Side-chain replacements in a minibinder against a DUF4258 protein

The binder covers a surface made of a helix bearing histidine and arginine, neighboring strands rich in isoleucine, and several polar loops. This surface belongs to a DUF4258 domain-containing protein from Candidatus Methanofastidiosa, and the sequence used may be a single domain of it. All structures and effects described here are predicted, with no input from binding measurements.

Target sequence: MPQNQKNEVQELKEKLKLFSKDNVQYSDHFLIRMAQRDGNLEEVIALLLNPEKLVYFYKEKSNQGEIVYNLHFKISNTKTLKLPVIINRSGHKNLYIITYIMIYEPWKKAAKKWIY

Starting minibinder, 93 residues: EYQRILRLLSKDPKEAAREAVKLAKRATPENSFSVLGFLDYLAYKAEEIVKVYEKELKKASGRRARKIVALIKKYERLIERLDKAIIELELRQ

Predicted starting complex, target first:
């Protein structure tokens, strides 16, 4: 990973640590998709707020004009959790989790998907 | 319409993806939760297909292995299109 990208990941980790459990919001759809993949809400919140496993992210603009942070967490050597989140949605202090995406591949391969 | 798209999944994942994206784009506030649930289910089924092909890939070589890799890539592309459609539909709510 390029040095500038490593710096950006570290800066985002510091920003995420400023949030608390009470700031985390999510959709009903996120809960359903997480449950279908044997995920656990407390573990997801811990990943966000103590983001030692955050290894990569990219930003994209939604059709509605919101900035989506596509966070990638290394779960194991073969699994990467992608969480698309909006930071401070509608001007409130929050982390809004849009959905739960489990990628069954190592994070470096998952991160290189920008080529396709 | 859900069943039609689901039947496409194993036969023509590119067409299944196109139909799923169309369904998501025309979703209304009244049916959006149902459409999200279907897109999730379709993604889950596609993930199961990829897992099956990944097991087959371990036993394959040469031309067969290359064909299986191409199939996996098609389903992974479909899953990614479904994930994007899910994100956009969620944010439209």
């Amino acid at each position: 990973m390029p040095q500038n990208q490593k710096n950006e990941v570290q800066e985002l980790k510091e920003k995420l640590k400023l949030f608390s459990k009470d700031n985390v919001q999510y959709s009903d759809h996120f809960l359903i998709r997480m449950a279908q993949r044997d995920g656990n809400l407390e573990e997801v919140i811990a990943l966000l707020l103590n983001p030692e496993k955050l290894v990569y992210f990219y930003k994209e603009k939604s059709n509605q004009g919101e900035i989506v942070y596509n966070l990638h967490f290394k779960i194991s050597n073969t699994k990467t959790l992608k969480l698309p989140v909006i930071i401070n949605r509608s001007g409130h202090k929050n982390l809004y989790i849009i959905t739960y995406i489990m990628i069954y591949e190592p994070w470096k391969k998952a991160a290189k998907k920008w080529i396709y | 319409e859900y069943q039609r798209i689901l039947r496409l999944l194993s036969k023509d994942p590119k067409e299944a993806a196109r139909e799923a994206v169309k369904l998501a784009k025309r979703a209304t506030p009244e049916n959006s939760f149902s459409v999200l649930g279907f897109l999730d289910y379709l993604a889950y089924k596609a993930e199961e297909i990829v897992k099956v092909y990944e097991k087959e890939l371990k036993k394959a070589s040469g031309r067969r292995a290359r064909k299986i890799v191409a199939l996996i890539k098609k389903y992974e592309r479909l899953i990614e299109r479904l994930d994007k459609a899910i994100i956009e539909l969620e944010l439209r709510q």

The binder engages through its third and fourth helices. From helix 3, Phe33 and Leu36 rest against target Ile32 and His29, respectively, while Asp40 and Glu47 pair with target Arg33, and Glu47 also with Arg37. Helix 4 runs across the target's strands and loops. Each mutant is built on, and compared with, the incumbent, meaning the best design up to that point. Replacements always refer to binder residues.

The sequence containing p.Glu80Asp + p.Glu90Arg is predicted to bind the target far more loosely. In the starting design, Glu90 on helix 4 hydrogen-bonds to target Ser27 and His29 and lies against Ile98, whereas Glu80 only grazes target Lys113. The mutant has no reliable bound model. A long cation at the more engaged position is the likelier cause, although the two effects are not separated.

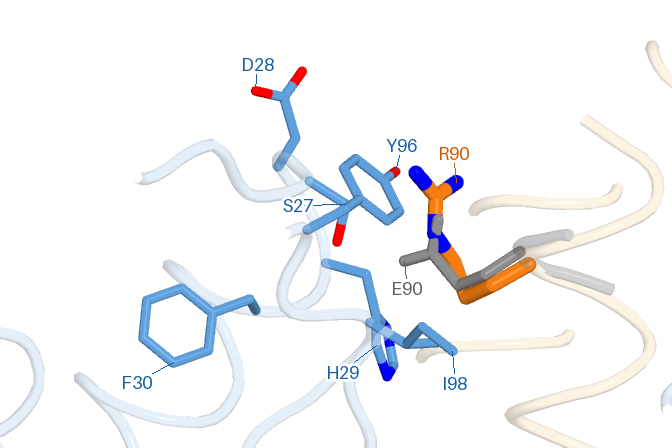
Close-up of p.Glu90Arg near target Ser27, His29 and Ile98, with the old side chain gray, the new one orange and target residues blue. These views use one predicted model apiece and draw its polar contacts as dashes; the discussion ignores those that don't recur across predictions.

Our read on p.Asp83Trp + p.Glu88Tyr is a probable large loss in affinity. On helix 4, Asp83 forms a salt bridge with target Arg33 and touches Ile101, and Glu88 lies along the target's Ser62 and Asn63, hydrogen-bonding to the backbone of the latter. No dependable pose emerges with the aromatic rings, which remove both charges and may be too bulky for these sites.

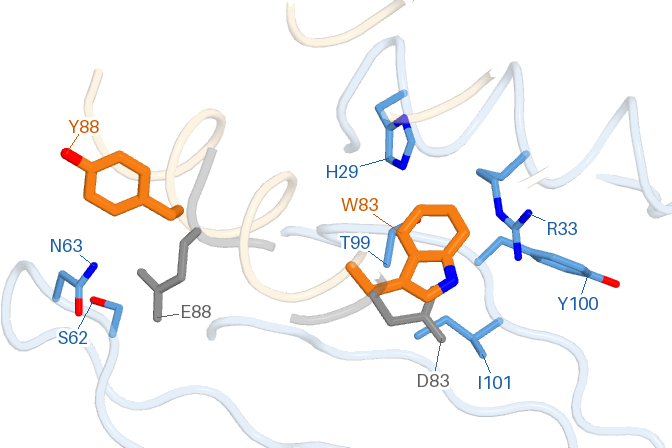
Close-up of p.Asp83Trp + p.Glu88Tyr with target Arg33, Ser62, Asn63 and Ile101.

The pair p.Ile86Thr + p.Leu91Asn is expected to weaken binding severely. Binder Ile86 contacts target His29 and Thr99, and Leu91 covers the target's own Ile86 and Ile98. With smaller or more polar side chains at these helix 4 positions, the binder cannot be placed with confidence, which suggests that the interface depends on burying nonpolar surface here.

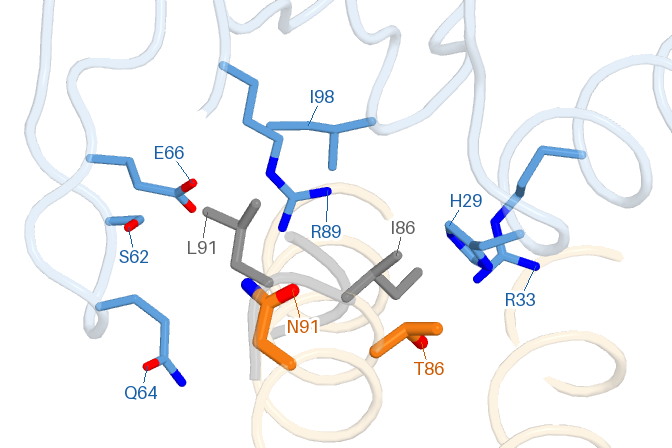
Close-up of p.Ile86Thr + p.Leu91Asn with target His29, Ser62 and Ile98.

Introducing p.Val50Gln + p.Glu76Arg is predicted to raise binding to the target. Glu76 on helix 4 sits near the like charge of target Glu105, whereas Arg76 lies against that residue and forms a salt bridge. On helix 3, Val50 has no persistent contact, and Gln50 just reaches target Tyr104 and Glu105. Binder Tyr44 also gains contact with target Arg37. Turning repulsion into attraction plausibly explains the gain, though Gln50 may contribute. This mutant becomes the incumbent.

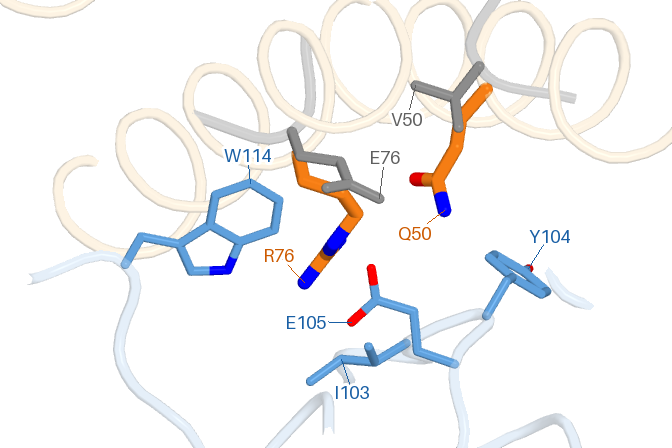
Close-up of p.Val50Gln + p.Glu76Arg with target Tyr104 and Glu105.

Of note, p.Glu54Phe + p.Ile86Leu is expected to weaken the complex greatly. Phe54 removes another acid near target Glu105, this time on helix 3, but finds no lasting contact. Leu86 keeps target His29 and loses Thr99, while binder Tyr44 parts from target Arg37 and Glu47 from Arg33. Since leucine is about as hydrophobic as isoleucine, shape may matter at position 86, although Phe54 could share the cost.

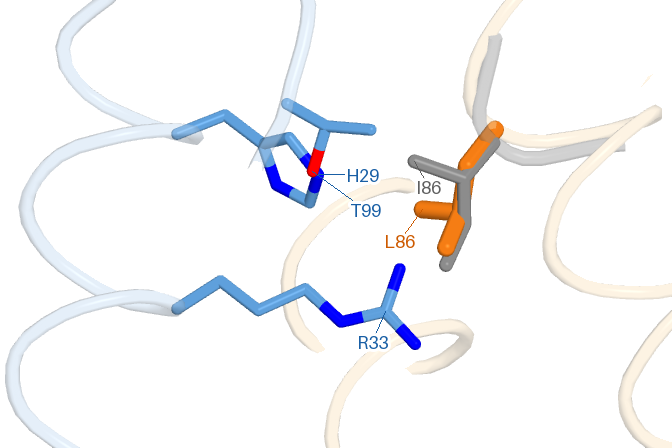
Close-up of p.Ile86Leu with target His29, Arg33 and Thr99.

The sequence containing p.Arg76His + p.Glu80Ala binds more loosely in the prediction. Shorter and mostly neutral, His76 only brushes target Ile103 and Glu105, and the salt bridge disappears. Position 80 has no stable contact before or after. The result supports the inference that a long, positive side chain suits position 76.

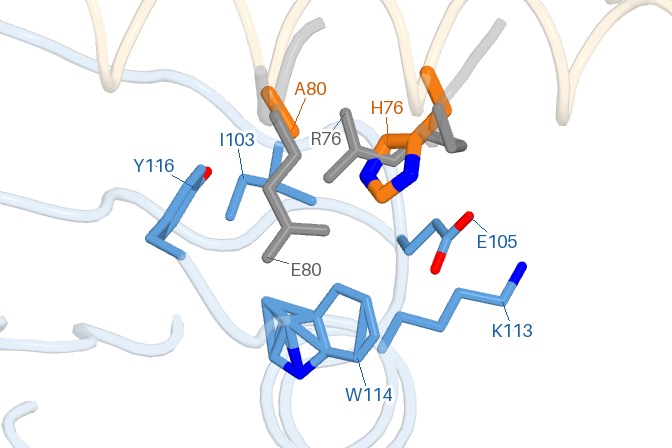
Close-up of p.Arg76His + p.Glu80Ala with target Ile103, Glu105 and Lys113.

For p.Asp40Glu + p.Glu90Phe, the computed verdict is a probable large loss in affinity. Glu40 hydrogen-bonds to target His29 but lacks the salt bridge of Asp40 to Arg33. Phe90 gives up the hydrogen bonds to target Ser27 and His29 and leans on Tyr96 and Ile98. The binder shifts, gaining contacts with target Gln36 and Tyr104 while losing those of Phe33 with target Ile32, Tyr44 with Arg37 and Glu47 with Arg33. One or both larger side chains may be pushing it out of register.

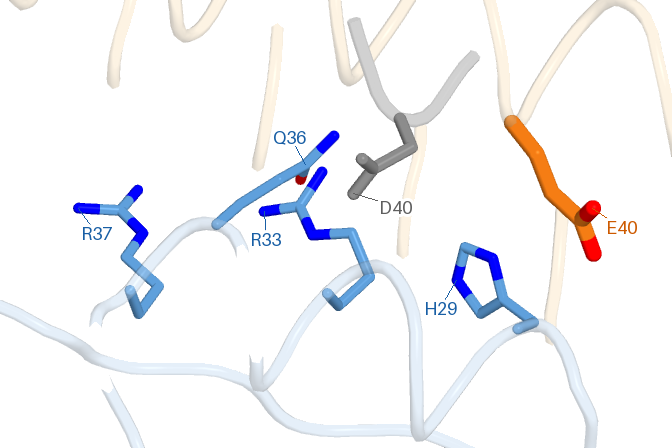
Close-up of p.Asp40Glu with target His29, Arg33, Gln36 and Arg37.

The pair p.Lys73Met + p.Glu88Ile is expected to weaken binding sharply, and no trustworthy complex is obtained. Lys73 on helix 4 has no regular partner on the target, so suspicion falls on Ile88, whose side chain cannot hydrogen-bond to the backbone of target Asn63 as glutamate does.

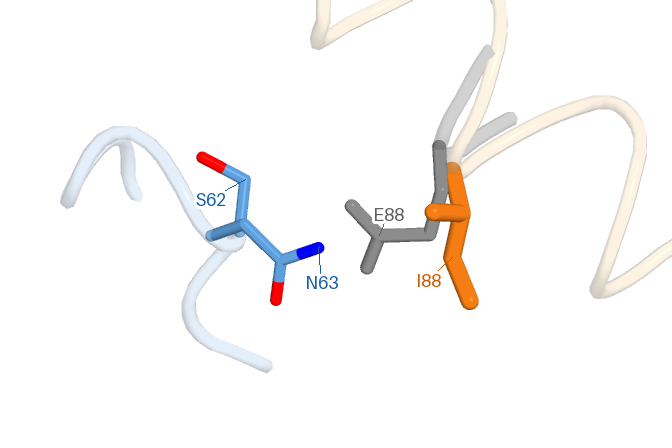
Close-up of p.Glu88Ile with target Ser62 and Asn63.

Introducing p.Asp40His + p.Glu90Gln is predicted to lower binding. His40 hydrogen-bonds to target His29 and Thr99 but forms no salt bridge with Arg33. Gln90 keeps the hydrogen bond to target Ser27 and drops the one to His29. New salt bridges link binder Glu54 to target Lys109 and Asp83 to Lys82, yet binder Glu47 loses both target arginines. The added contacts apparently do not repay the loss of charge pairing along the target helix.

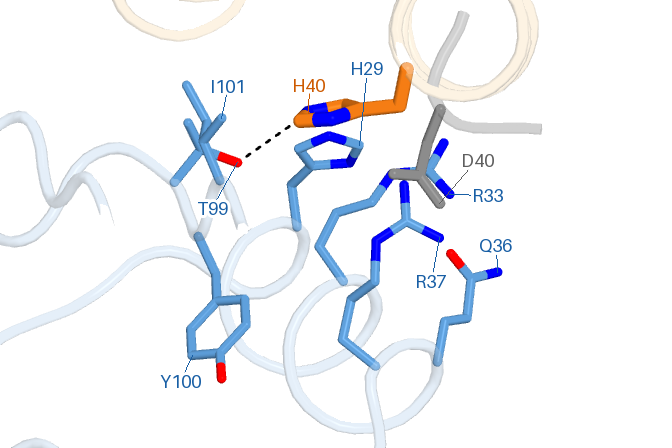
Close-up of p.Asp40His with target His29, Arg33 and Thr99.

Note that p.Tyr44Gln + p.Asp83Met is expected to weaken the complex. Gln44 on helix 3 does not keep the tyrosine's contact with target Arg37. Met83 touches target Ile101 and Trp114 but cannot pair with Arg33, which also loses its bridge to binder Glu47. Despite new contacts from binder Glu80 and the Leu91 backbone, stripping acidic partners from this arginine seems costly.

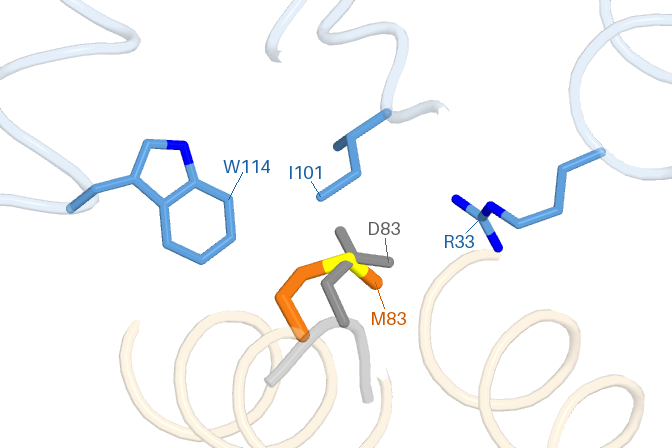
Close-up of p.Asp83Met with target Arg33, Ile101 and Trp114.

The sequence containing p.Tyr41Asp + p.Leu78Ala is predicted to bind more tightly. Neither position, on helices 3 and 4 respectively, holds a steady contact with the target before or after, and the only addition is binder Glu80 meeting target Lys113. The contacts do not explain the gain, and an indirect effect on helix arrangement is only a possibility. Both replacements pass into the new incumbent.

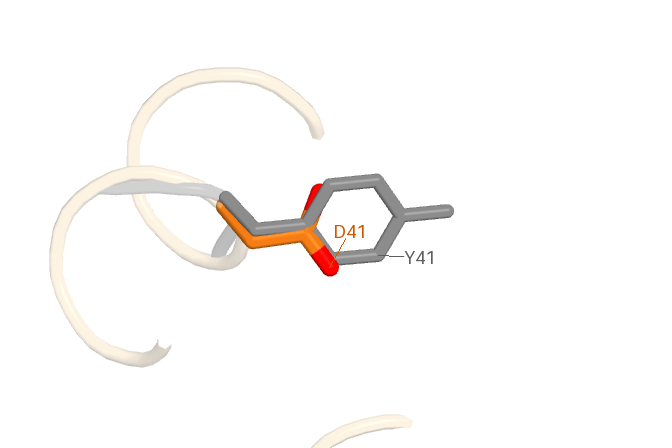
Close-up of p.Tyr41Asp, with no target residue near enough to be drawn.

Our read on p.Ile87Ala + p.Glu90Lys is a probable steep loss in affinity, with no credible pose. Ile87 on helix 4 lies against target Pro84 and Ile98, which alanine is likely too short to cover. Lys90, like arginine earlier, would bring a long cation beside target His29. Either replacement could be responsible.

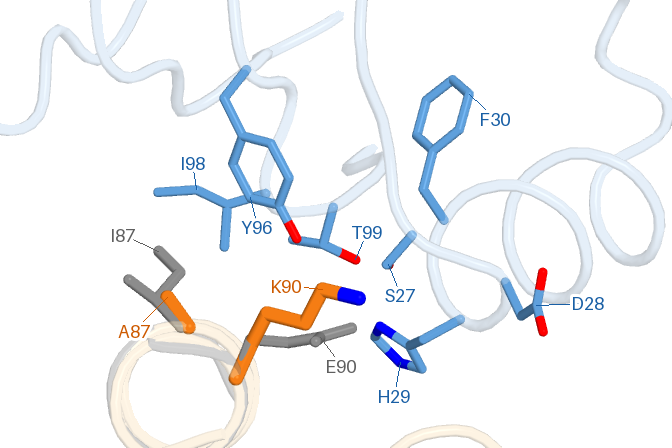
Close-up of p.Ile87Ala + p.Glu90Lys, laid onto the incumbent's pose, with target Ser27, His29 and Ile98.

The pair p.Lys51Tyr + p.Asp83Leu is expected to weaken binding markedly. Lys51 on helix 3 rests against target Tyr104, but Tyr51 does not, and binder Glu47 also leaves that ring. Leu83, like methionine, exchanges the salt bridge with target Arg33 for contact with Trp114 while keeping Ile101. This again suggests that nonpolar contact is a poor substitute for the aspartate's charge.

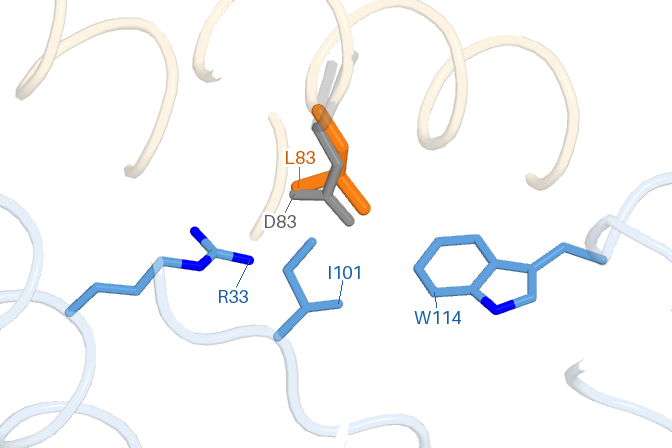
Close-up of p.Asp83Leu with target Arg33, Ile101 and Trp114.

Introducing p.Ala70Arg + p.Glu90Val is predicted to raise binding. Position 70 on helix 4 stays clear of the target. Val90 loses the hydrogen bonds to target Ser27 and His29 but still lies against His29 and Ile98. Elsewhere, binder Gln50 gains a hydrogen bond to the backbone of target Tyr104, and binder Lys84 a salt bridge with target Glu60, while Glu80 leaves target Lys113. The glutamate's hydrogen bonds are thus dispensable here. A compact nonpolar group may fit better than the longer or bulkier ones tried, although Arg70 may share the credit. This mutant takes over as the incumbent.

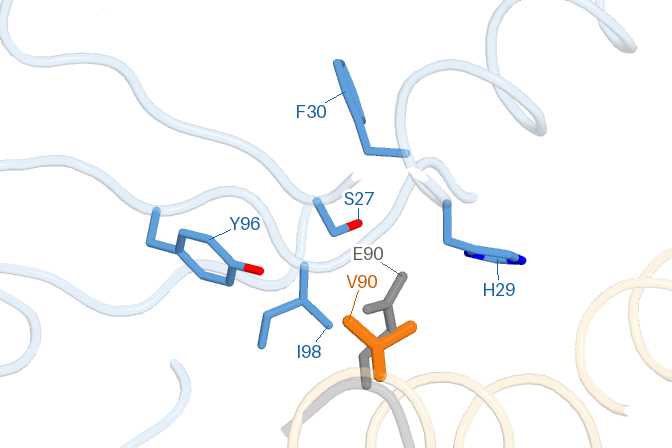
Close-up of p.Glu90Val with target Ser27, His29 and Ile98.

Of note, p.Glu88His + p.Leu91Tyr is expected to weaken the complex greatly. His88 scarcely reaches target Asn63 and loses the backbone hydrogen bond. Tyr91 retains target Ile86 and Ile98, adds Glu66 and hydrogen-bonds to Ser62. However, binder Lys84 parts from target Glu60, and binder Ile86 from target His29. The larger ring may displace helix 4, but every mutant lacking Glu88 has also fared badly.

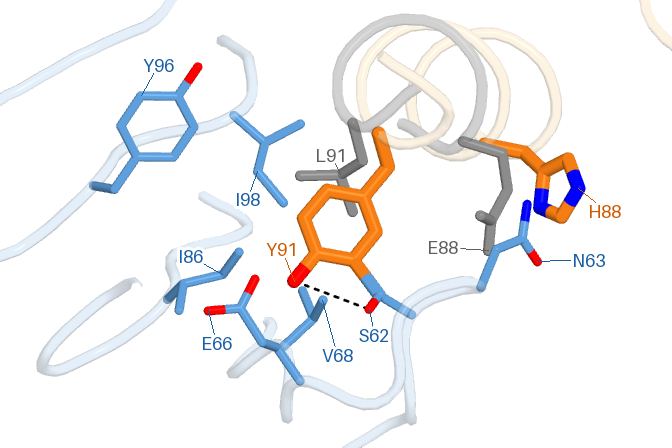
Close-up of p.Glu88His + p.Leu91Tyr with target Ser62, Asn63, Glu66, Ile86 and Ile98.

The sequence containing p.Lys51His + p.Lys67Arg is predicted to bind more loosely. His51 preserves contact with target Tyr104, and position 67 on helix 4 engages the target with neither side chain. Nevertheless, binder Glu47 loses target Arg33 and Tyr104, and Tyr44 loses Arg37. Lys51 may help position Glu47, one helical turn away, though this is not isolated.

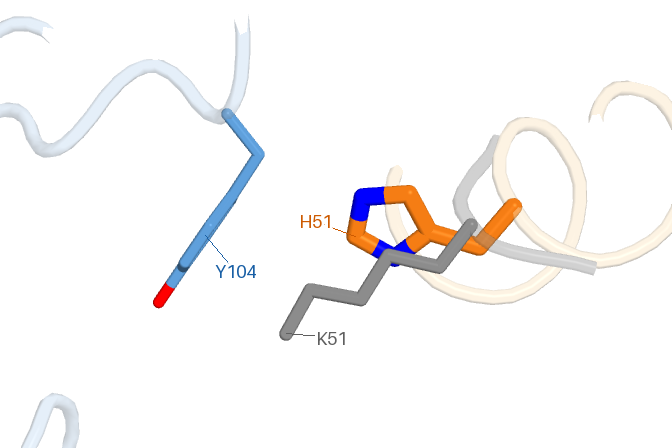
Close-up of p.Lys51His with target Tyr104.

The best design carries p.Tyr41Asp + p.Val50Gln + p.Ala70Arg + p.Glu76Arg + p.Leu78Ala + p.Glu90Val. It is predicted to bind far better than the starting design, and its interface is modelled with confidence.

Final sequence: EYQRILRLLSKDPKEAAREAVKLAKRATPENSFSVLGFLDDLAYKAEEIQKVYEKELKKASGRRARKIVRLIKKYRRAIERLDKAIIELVLRQ

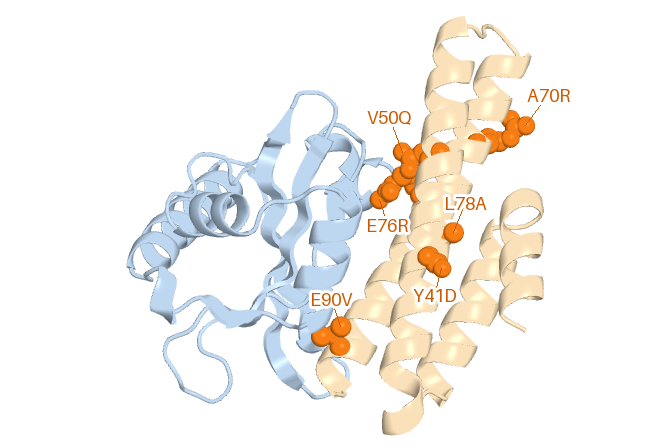
The whole final complex, with the target pale blue, the binder pale orange and side chains that differ from the start as orange spheres.

The predictions favor a binder that meets this target's charges with opposite ones and covers its strands with aliphatic side chains. Binder Asp40, Glu47 and Asp83 surround target Arg33, with Glu47 and Tyr44 engaging Arg37. Arg76 pairs with target Glu105, and Lys84 with Glu60. Binder Ile86, Ile87, Val90 and Leu91 cover the patch formed by target His29, Pro84, Ile86, Ile98 and Thr99. At the edges, Glu88 and Gln50 supply polar groups for the backbones of target Asn63 and Tyr104, respectively, and Lys51 lies against the latter residue.

The same predictions argue against removing acids from around target Arg33, replacing binder Glu88, putting long cations or a large ring at position 90, and shrinking or reshaping the side chains at 86, 87 and 91. Because all replacements come in pairs, these individual preferences remain inferences.